# Refining a minibinder against a YqaJ viral recombinase domain-containing protein

The starting design is a helical, 78-residue minibinder set against a YqaJ viral recombinase domain-containing protein.

Target sequence: MIAEYLGWDVVPGSGARDFHPGDIRSDCHLGECKTHTKTVNDIKFYSRVWNKIQHEAESEMRCPILFADNGTQKIENTWCMLPKRCVNILTLECVHNPDIKCNKSGIVIKHKYMKDTLHYSYAIIVSDFPDVSYPVMIVSLPTFKGILDGDL

Starting design: DDPRLDFFFGAYNARQAGDTEALREYVESALKSGQFLEYLKGALKVLSKYDKEAADKLKKDFKDSENEEIRKVIKSVK

This is the structural model for those sequences.
Amino acid sequence: MIAEYLGWDVVPGSGARDFHPGDIRSDCHLGECKTHTKTVNDIKFYSRVWNKIQHEAESEMRCPILFADNGTQKIENTWCMLPKRCVNILTLECVHNPDIKCNKSGIVIKHKYMKDTLHYSYAIIVSDFPDVSYPVMIVSLPTFKGILDGDL
Amino acid sequence: DDPRLDFFFGAYNARQAGDTEALREYVESALKSGQFLEYLKGALKVLSKYDKEAADKLKKDFKDSENEEIRKVIKSVK
Repeated sequence: MIAEYLGWDVVPGSGARDFHPGDIRSDCHLGECKTHTKTVNDIKFYSRVWNKIQHEAESEMRCPILFADNGTQKIENTWCMLPKRCVNILTLECVHNPDIKCNKSGIVIKHKYMKDTLHYSYAIIVSDFPDVSYPVMIVSLPTFKGILDGDL
Repeated sequence: DDPRLDFFFGAYNARQAGDTEALREYVESALKSGQFLEYLKGALKVLSKYDKEAADKLKKDFKDSENEEIRKVIKSVK
């Protein structure tokens, strides 16, 4: 779903080694996807998952990105987190450091809050994501596609 | 505040802007300084894709470096 929507490759598993980080990739990005088989009310971005994909993506000179959905398997219910410094945000409406649950293991955000806040061309900027020394940006999947396509 | 992150984002965004000369300068700075070598292979591969002649010149100039990690990276990038 996500790889096809973005026009990215699926990262093949190597039978000879442990799984490589990242489920999907392009020339410029390495993405890890977290999806559910049942509808959930919370979207979660874990710092341990982020740091793993960050390390692998940076070693390949790619932007790390996490994707999470609410279990509906729908584009409009899929959300992305990536480094703010990888994106020109001049065309985006940014909400800086909103009052959301940010604990030692990561960010947990109500899906309803995401739907109510992250309209097309909107972004959340989080400066204090745990164990990460740079700001991260959260956008809807359609907003991220708009950035990639140059529409934003 | 973190020079490693400044190197990574600088090189990445030079790539995204199509500024192959800036990208070449990042690669050369890592080669000359012996720093940021964890990013060298990826950065050199990207430079080679967009400016093969620049990448080949840097590989030739540093192929006999006294730094073993630099020599290994150069041999691993086509």

Nothing here is measured: every structure and every effect on binding is a model's prediction.

Binder helix 1 supplies most of the interface. Phe8 and Ala11 lie against target Met61, Phe9 nestles among target Pro83, Arg85, Cys86 and Tyr134, and Tyr12 and Arg15 hydrogen-bond to the target's backbone. From helix 3, Tyr39 meets target Glu58 and Val46 touches target Met61. Salt bridges join Asp6 to target Arg85 and Lys49 to target Asp27.

Each candidate is compared with the working design, the best so far. Residues are the binder's unless marked as the target's.

## p.Phe9Arg + p.Tyr50Lys

The short version for this pair: likely far worse binding. The model cannot place the candidate with confidence. Tyr50 has no consistent contact to lose, so suspicion falls on putting a charge in Phe9's largely nonpolar site, beside positive target Arg85.

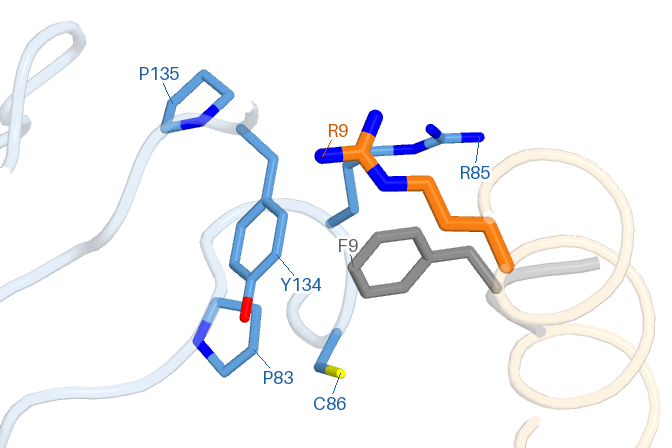
p.Phe9Arg overlaid on the earlier pose, with the old side chain gray, the new one orange, and target residues including Pro83, Arg85 and Tyr134 blue. The close-ups each come from a single predicted structure, whose polar contacts are dashed; the text goes by what most predictions agree on, which may be fewer bonds.

## p.Leu5Asp + p.Tyr12Trp

As a variant of the working design, this is a stronger predicted binder. Position 5 trades packing on target Tyr134 for a hydrogen bond to target Ser133. Trp12 keeps tyrosine's contacts, including the hydrogen bond to target Cys28's backbone, and its larger ring also reaches target His29. Either replacement could account for the gain; both carry forward.

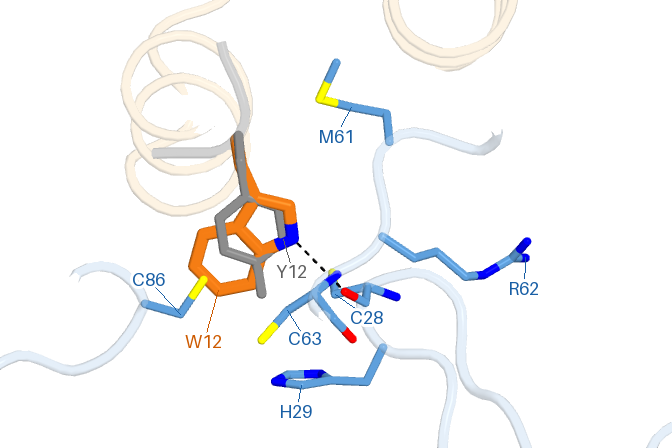
p.Tyr12Trp among target Cys28, His29, Met61, Arg62, Cys63 and Cys86.

## p.Phe8Asn + p.Ala43Tyr

With these replacements, the target is expected to find the binder a much looser partner. No reliable pose emerges. Small, polar asparagine may fail to cover target Glu58 and Met61 as Phe8 does, or tyrosine may crowd the spot where Ala43 grazes target Met61.

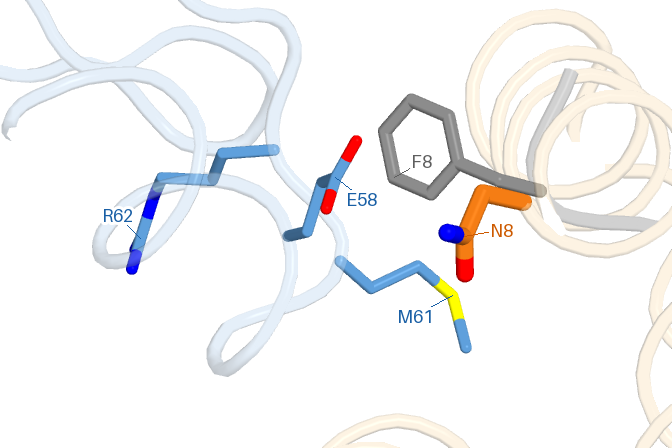
p.Phe8Asn beside target Glu58, Met61 and Arg62.

## p.Trp12Gln + p.Arg15Glu

Bottom line on this pair: far poorer predicted binding. The pose is uncertain, so only the old contacts offer clues. Glutamine removes a broad packing surface, while glutamate would bring negative charge toward target Asp27.

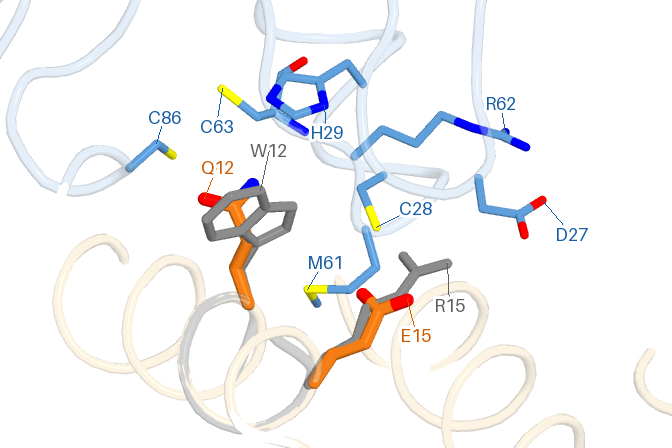
p.Trp12Gln + p.Arg15Glu overlaid on the earlier pose, near target Asp27, Cys28 and Met61.

## p.Phe9Met

Following p.Phe9Met, the binder is predicted to hold the target far less tightly. Methionine still touches target Arg85 and Cys86 but misses target Pro83 and Tyr134. Asp6 and Asn13 lose their bonds to target Arg85, and new salt bridges elsewhere do not compensate. A flexible hydrophobic chain seems a poor substitute for the flat ring.

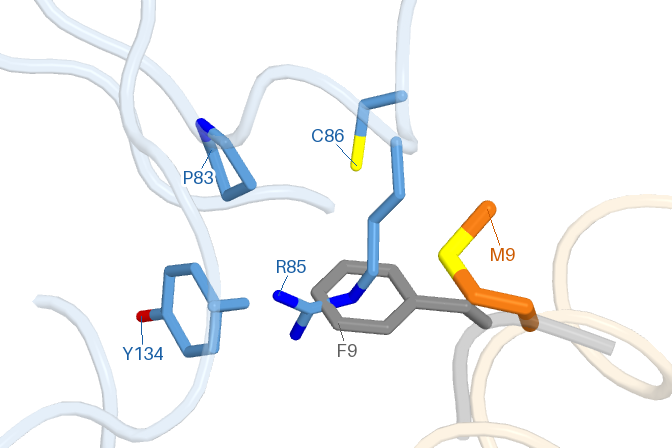
p.Phe9Met among target Pro83, Arg85, Cys86 and Tyr134.

## p.Tyr39Asn

For p.Tyr39Asn, the computed call is weakened binding relative to the working design. Asparagine hydrogen-bonds to the backbone of target Glu58 but gives up the ring's packing on that residue, which is apparently worth more.

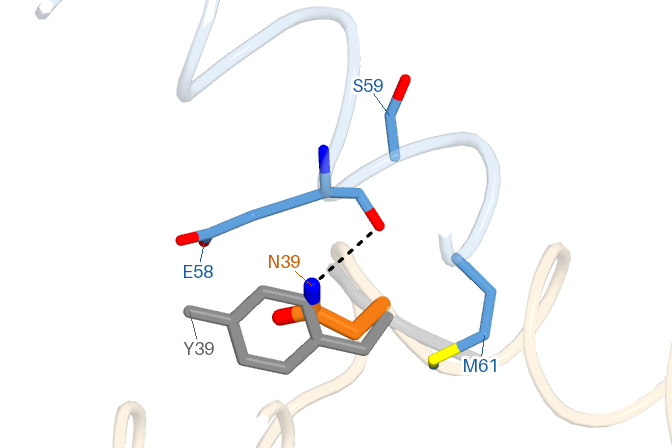
p.Tyr39Asn near target Glu58, Ser59 and Met61.

## p.Asn13Glu + p.Tyr39Arg

In short, expect worse binding. Both new side chains form salt bridges, Glu13 with target Arg85 and Arg39 with target Glu58. However, these replace a backbone hydrogen bond and ring packing, and Trp12 slips off target His29 and Met61. Pairing charges may not repay a poorer fit.

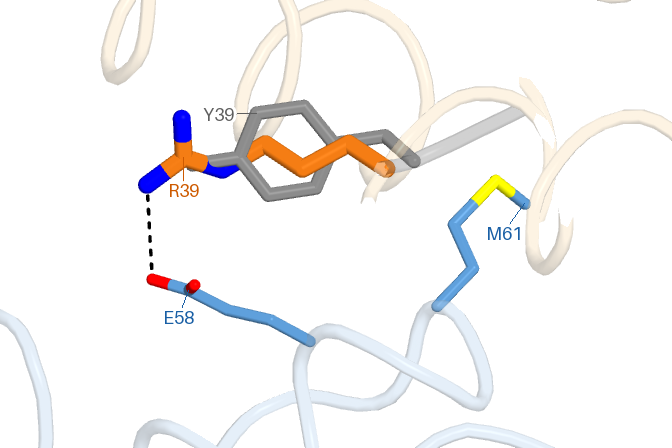
p.Tyr39Arg near target Glu58 and Met61.

## p.Gln16Ala

This variant is modelled as a stronger binder than the working design. Gln16 rests on target Cys28, which alanine only brushes, but neighbouring Arg15 gains a salt bridge to target Asp27. Trimming one side chain may let another settle. Ala16 carries forward.

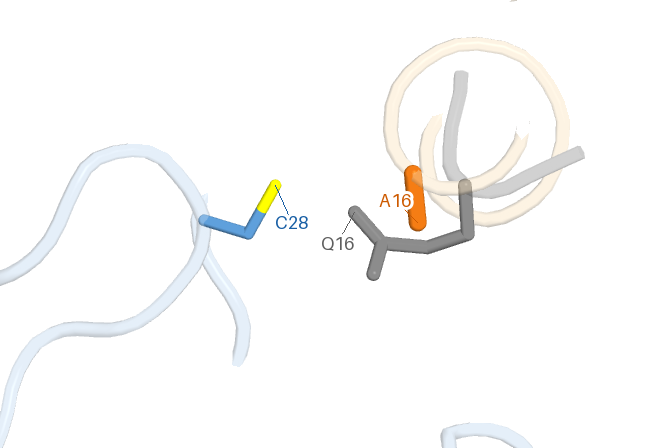
p.Gln16Ala beside target Cys28.

## p.Ala11Met + p.Arg15Glu

Build in this pair, and the predicted result is a much looser partner for the target. Glu15 loses arginine's backbone hydrogen bonds and its salt bridge to target Asp27, which probably repels it. Met11 touches target Met61 as alanine does, but Trp12 loses that contact, so crowding may contribute too.

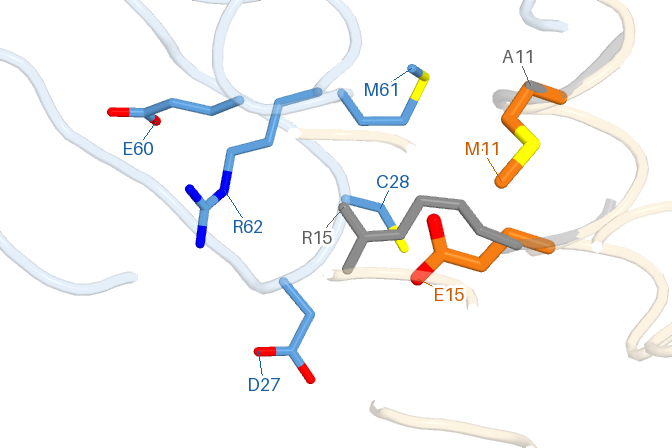
p.Ala11Met + p.Arg15Glu near target Asp27, Glu60 and Met61.

## p.Gly42Pro

The bottom line on p.Gly42Pro: predicted binding is essentially unaffected. Proline rests against target Ser59 and Glu60, which glycine only skims. Its usual strain on a helix may offset the added contact. Gly42 stays.

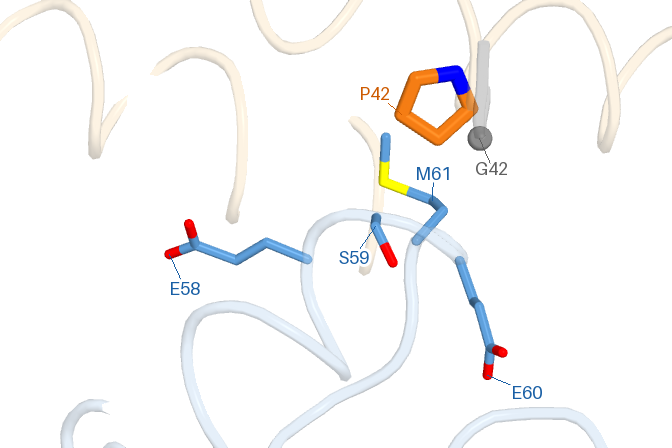
p.Gly42Pro beside target Glu58, Ser59, Glu60 and Met61.

## p.Phe8Leu

After p.Phe8Leu, the binder is expected to bind far less tightly. Leucine still lies against target Glu58 and Met61, so the contacts do not explain the drop. Perhaps the ring's breadth matters.

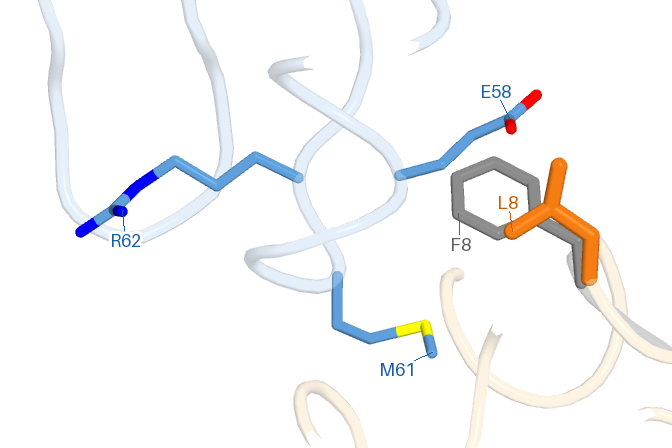
p.Phe8Leu beside target Glu58, Met61 and Arg62.

## p.Asp2Tyr + p.Arg15Lys

The predicted call for this pair is roughly unchanged binding. Lys15 keeps the hydrogen bonds to the backbone of target Asp27 and Met61, although it loses the salt bridge and sits near positive target Arg62. Position 2, in a loop, loses only a glancing touch on target Ser133. Neither replacement is kept.

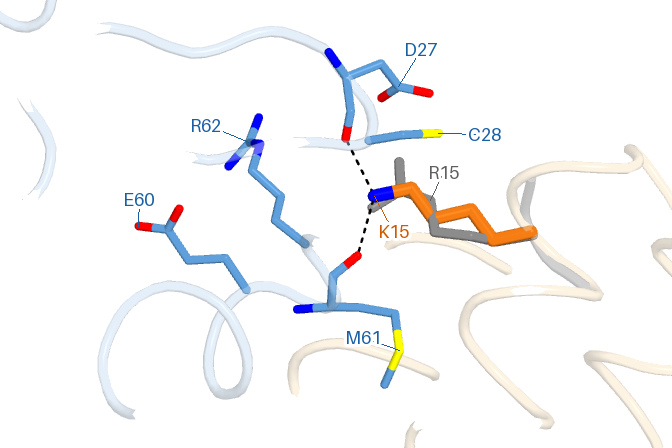
p.Arg15Lys near target Asp27, Met61 and Arg62.

## p.Ser29Leu

The short version for p.Ser29Leu: likely no change in binding. Neither serine nor leucine makes lasting contact with the target from this spot on helix 2, and Ser29 stays.

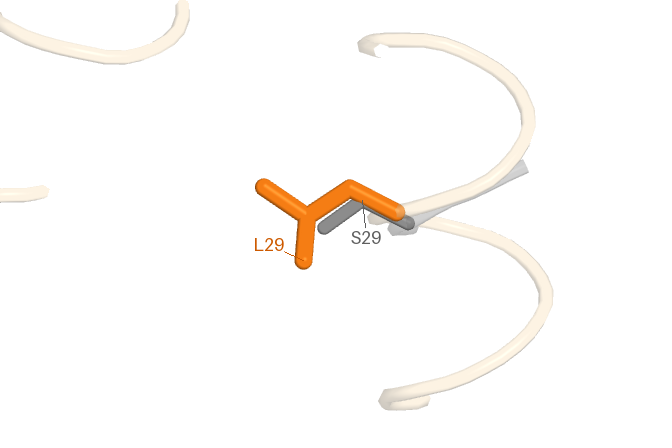
p.Ser29Leu, with no target residue close enough to draw.

## p.Arg15His + p.Ile74Val

Set against the working design, this candidate is a stronger predicted binder. His15 keeps the backbone hydrogen bond to target Asp27 and the packing on target Cys28, but drops the salt bridge and the bond to target Met61. Tyr50 gains packing on target Asp27. Position 74, on helix 5, has no steady contact before or after. The contacts leave the cause unclear; both replacements carry forward.

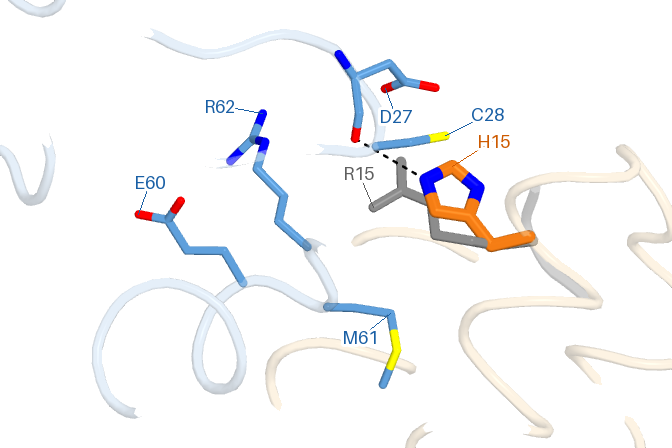
p.Arg15His near target Asp27, Cys28 and Met61.

## p.Phe9Trp

With p.Phe9Trp built in, the target is predicted to find this a far looser partner. Tryptophan reaches target Cys63 but leaves target Tyr134, while Asn13 loses its hydrogen bond and Tyr39 and Tyr50 lose packing. The larger ring may lever the binder out of position.

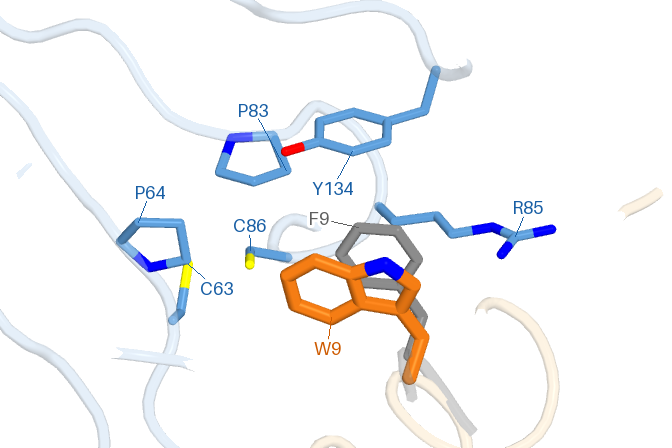
p.Phe9Trp among target Cys63, Pro83, Arg85, Cys86 and Tyr134.

## p.Phe9Leu + p.Asn13Gly

Bottom line here: much poorer computed binding. Leucine gives up Phe9's packing and merely grazes target Arg85, and glycine loses Asn13's hydrogen bond to that residue's backbone. Glycine may also loosen helix 1; the effects cannot be separated.

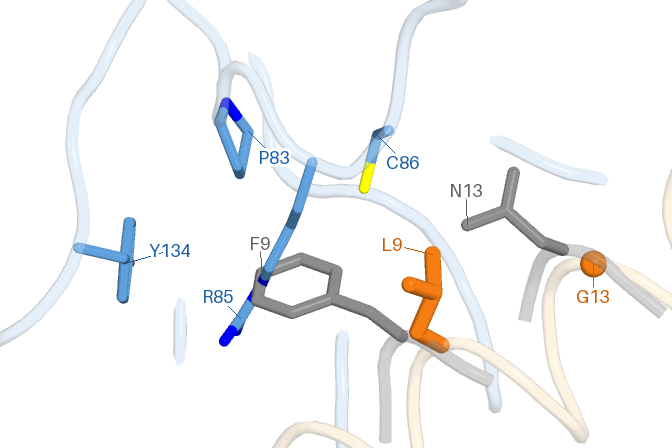
p.Phe9Leu + p.Asn13Gly near target Pro83, Arg85, Cys86 and Tyr134.

## p.Trp12Leu + p.Tyr39Ile

Following these replacements, the binder is predicted to bind less tightly. Leu12 loses tryptophan's hydrogen bond and its reach to target Cys28, His29 and Cys86, while Ile39 scarcely meets target Glu58. Hydrophobicity alone seems insufficient at one or both sites.

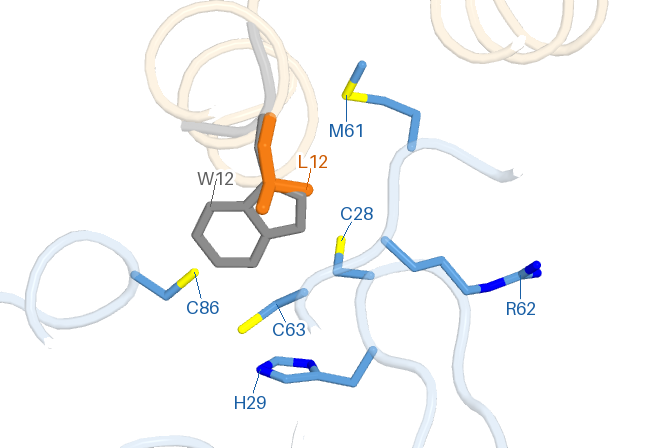
p.Trp12Leu among target Cys28, His29, Met61 and Cys86.

## p.Tyr39Phe

For p.Tyr39Phe, the modelled call is binding about equal to the working design's. Phenylalanine lies against target Glu58 as tyrosine does, suggesting that the hydroxyl is dispensable, though Arg4 also gains a salt bridge to that residue. Tyr39 stays.

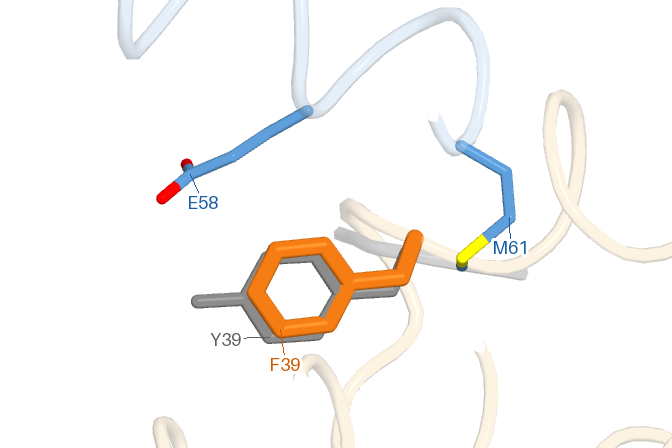
p.Tyr39Phe near target Glu58 and Met61.

## The final design

The best design carries p.Leu5Asp + p.Tyr12Trp + p.Arg15His + p.Gln16Ala + p.Ile74Val. It is predicted to bind far better than the start, with a confidently modelled interface.

Final sequence: DDPRDDFFFGAWNAHAAGDTEALREYVESALKSGQFLEYLKGALKVLSKYDKEAADKLKKDFKDSENEEIRKVVKSVK

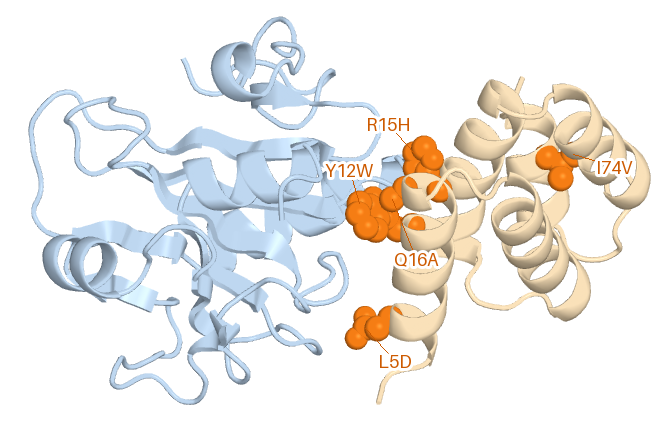
The final complex, with the target pale blue, the binder pale orange and changed side chains as orange spheres.

## What this target wants

The predictions favor an aromatic face on helix 1, with each ring sized to its site. Keep Phe8 over target Glu58 and Met61, and Phe9 among target Pro83, Arg85, Cys86 and Tyr134. Even leucine at 8, or methionine or tryptophan at 9, is very costly. Position 12 appears to suit a large ring that can hydrogen-bond to target Cys28's backbone, although tryptophan's gain comes together with Asp5. On helix 3, tyrosine or phenylalanine serves at 39.

Around this core, the predictions favor a small residue at 16 and a hydrogen-bond donor at 15, which need not form a salt bridge. The best design also retains Asp6 and Asn13 against target Arg85, and Lys49 and Tyr50 against target Asp27. Glutamate at 15 looks risky, though it appears only in paired replacements. Avoid trading ring packing for a new hydrogen bond or salt bridge, since those exchanges weaken predicted binding here.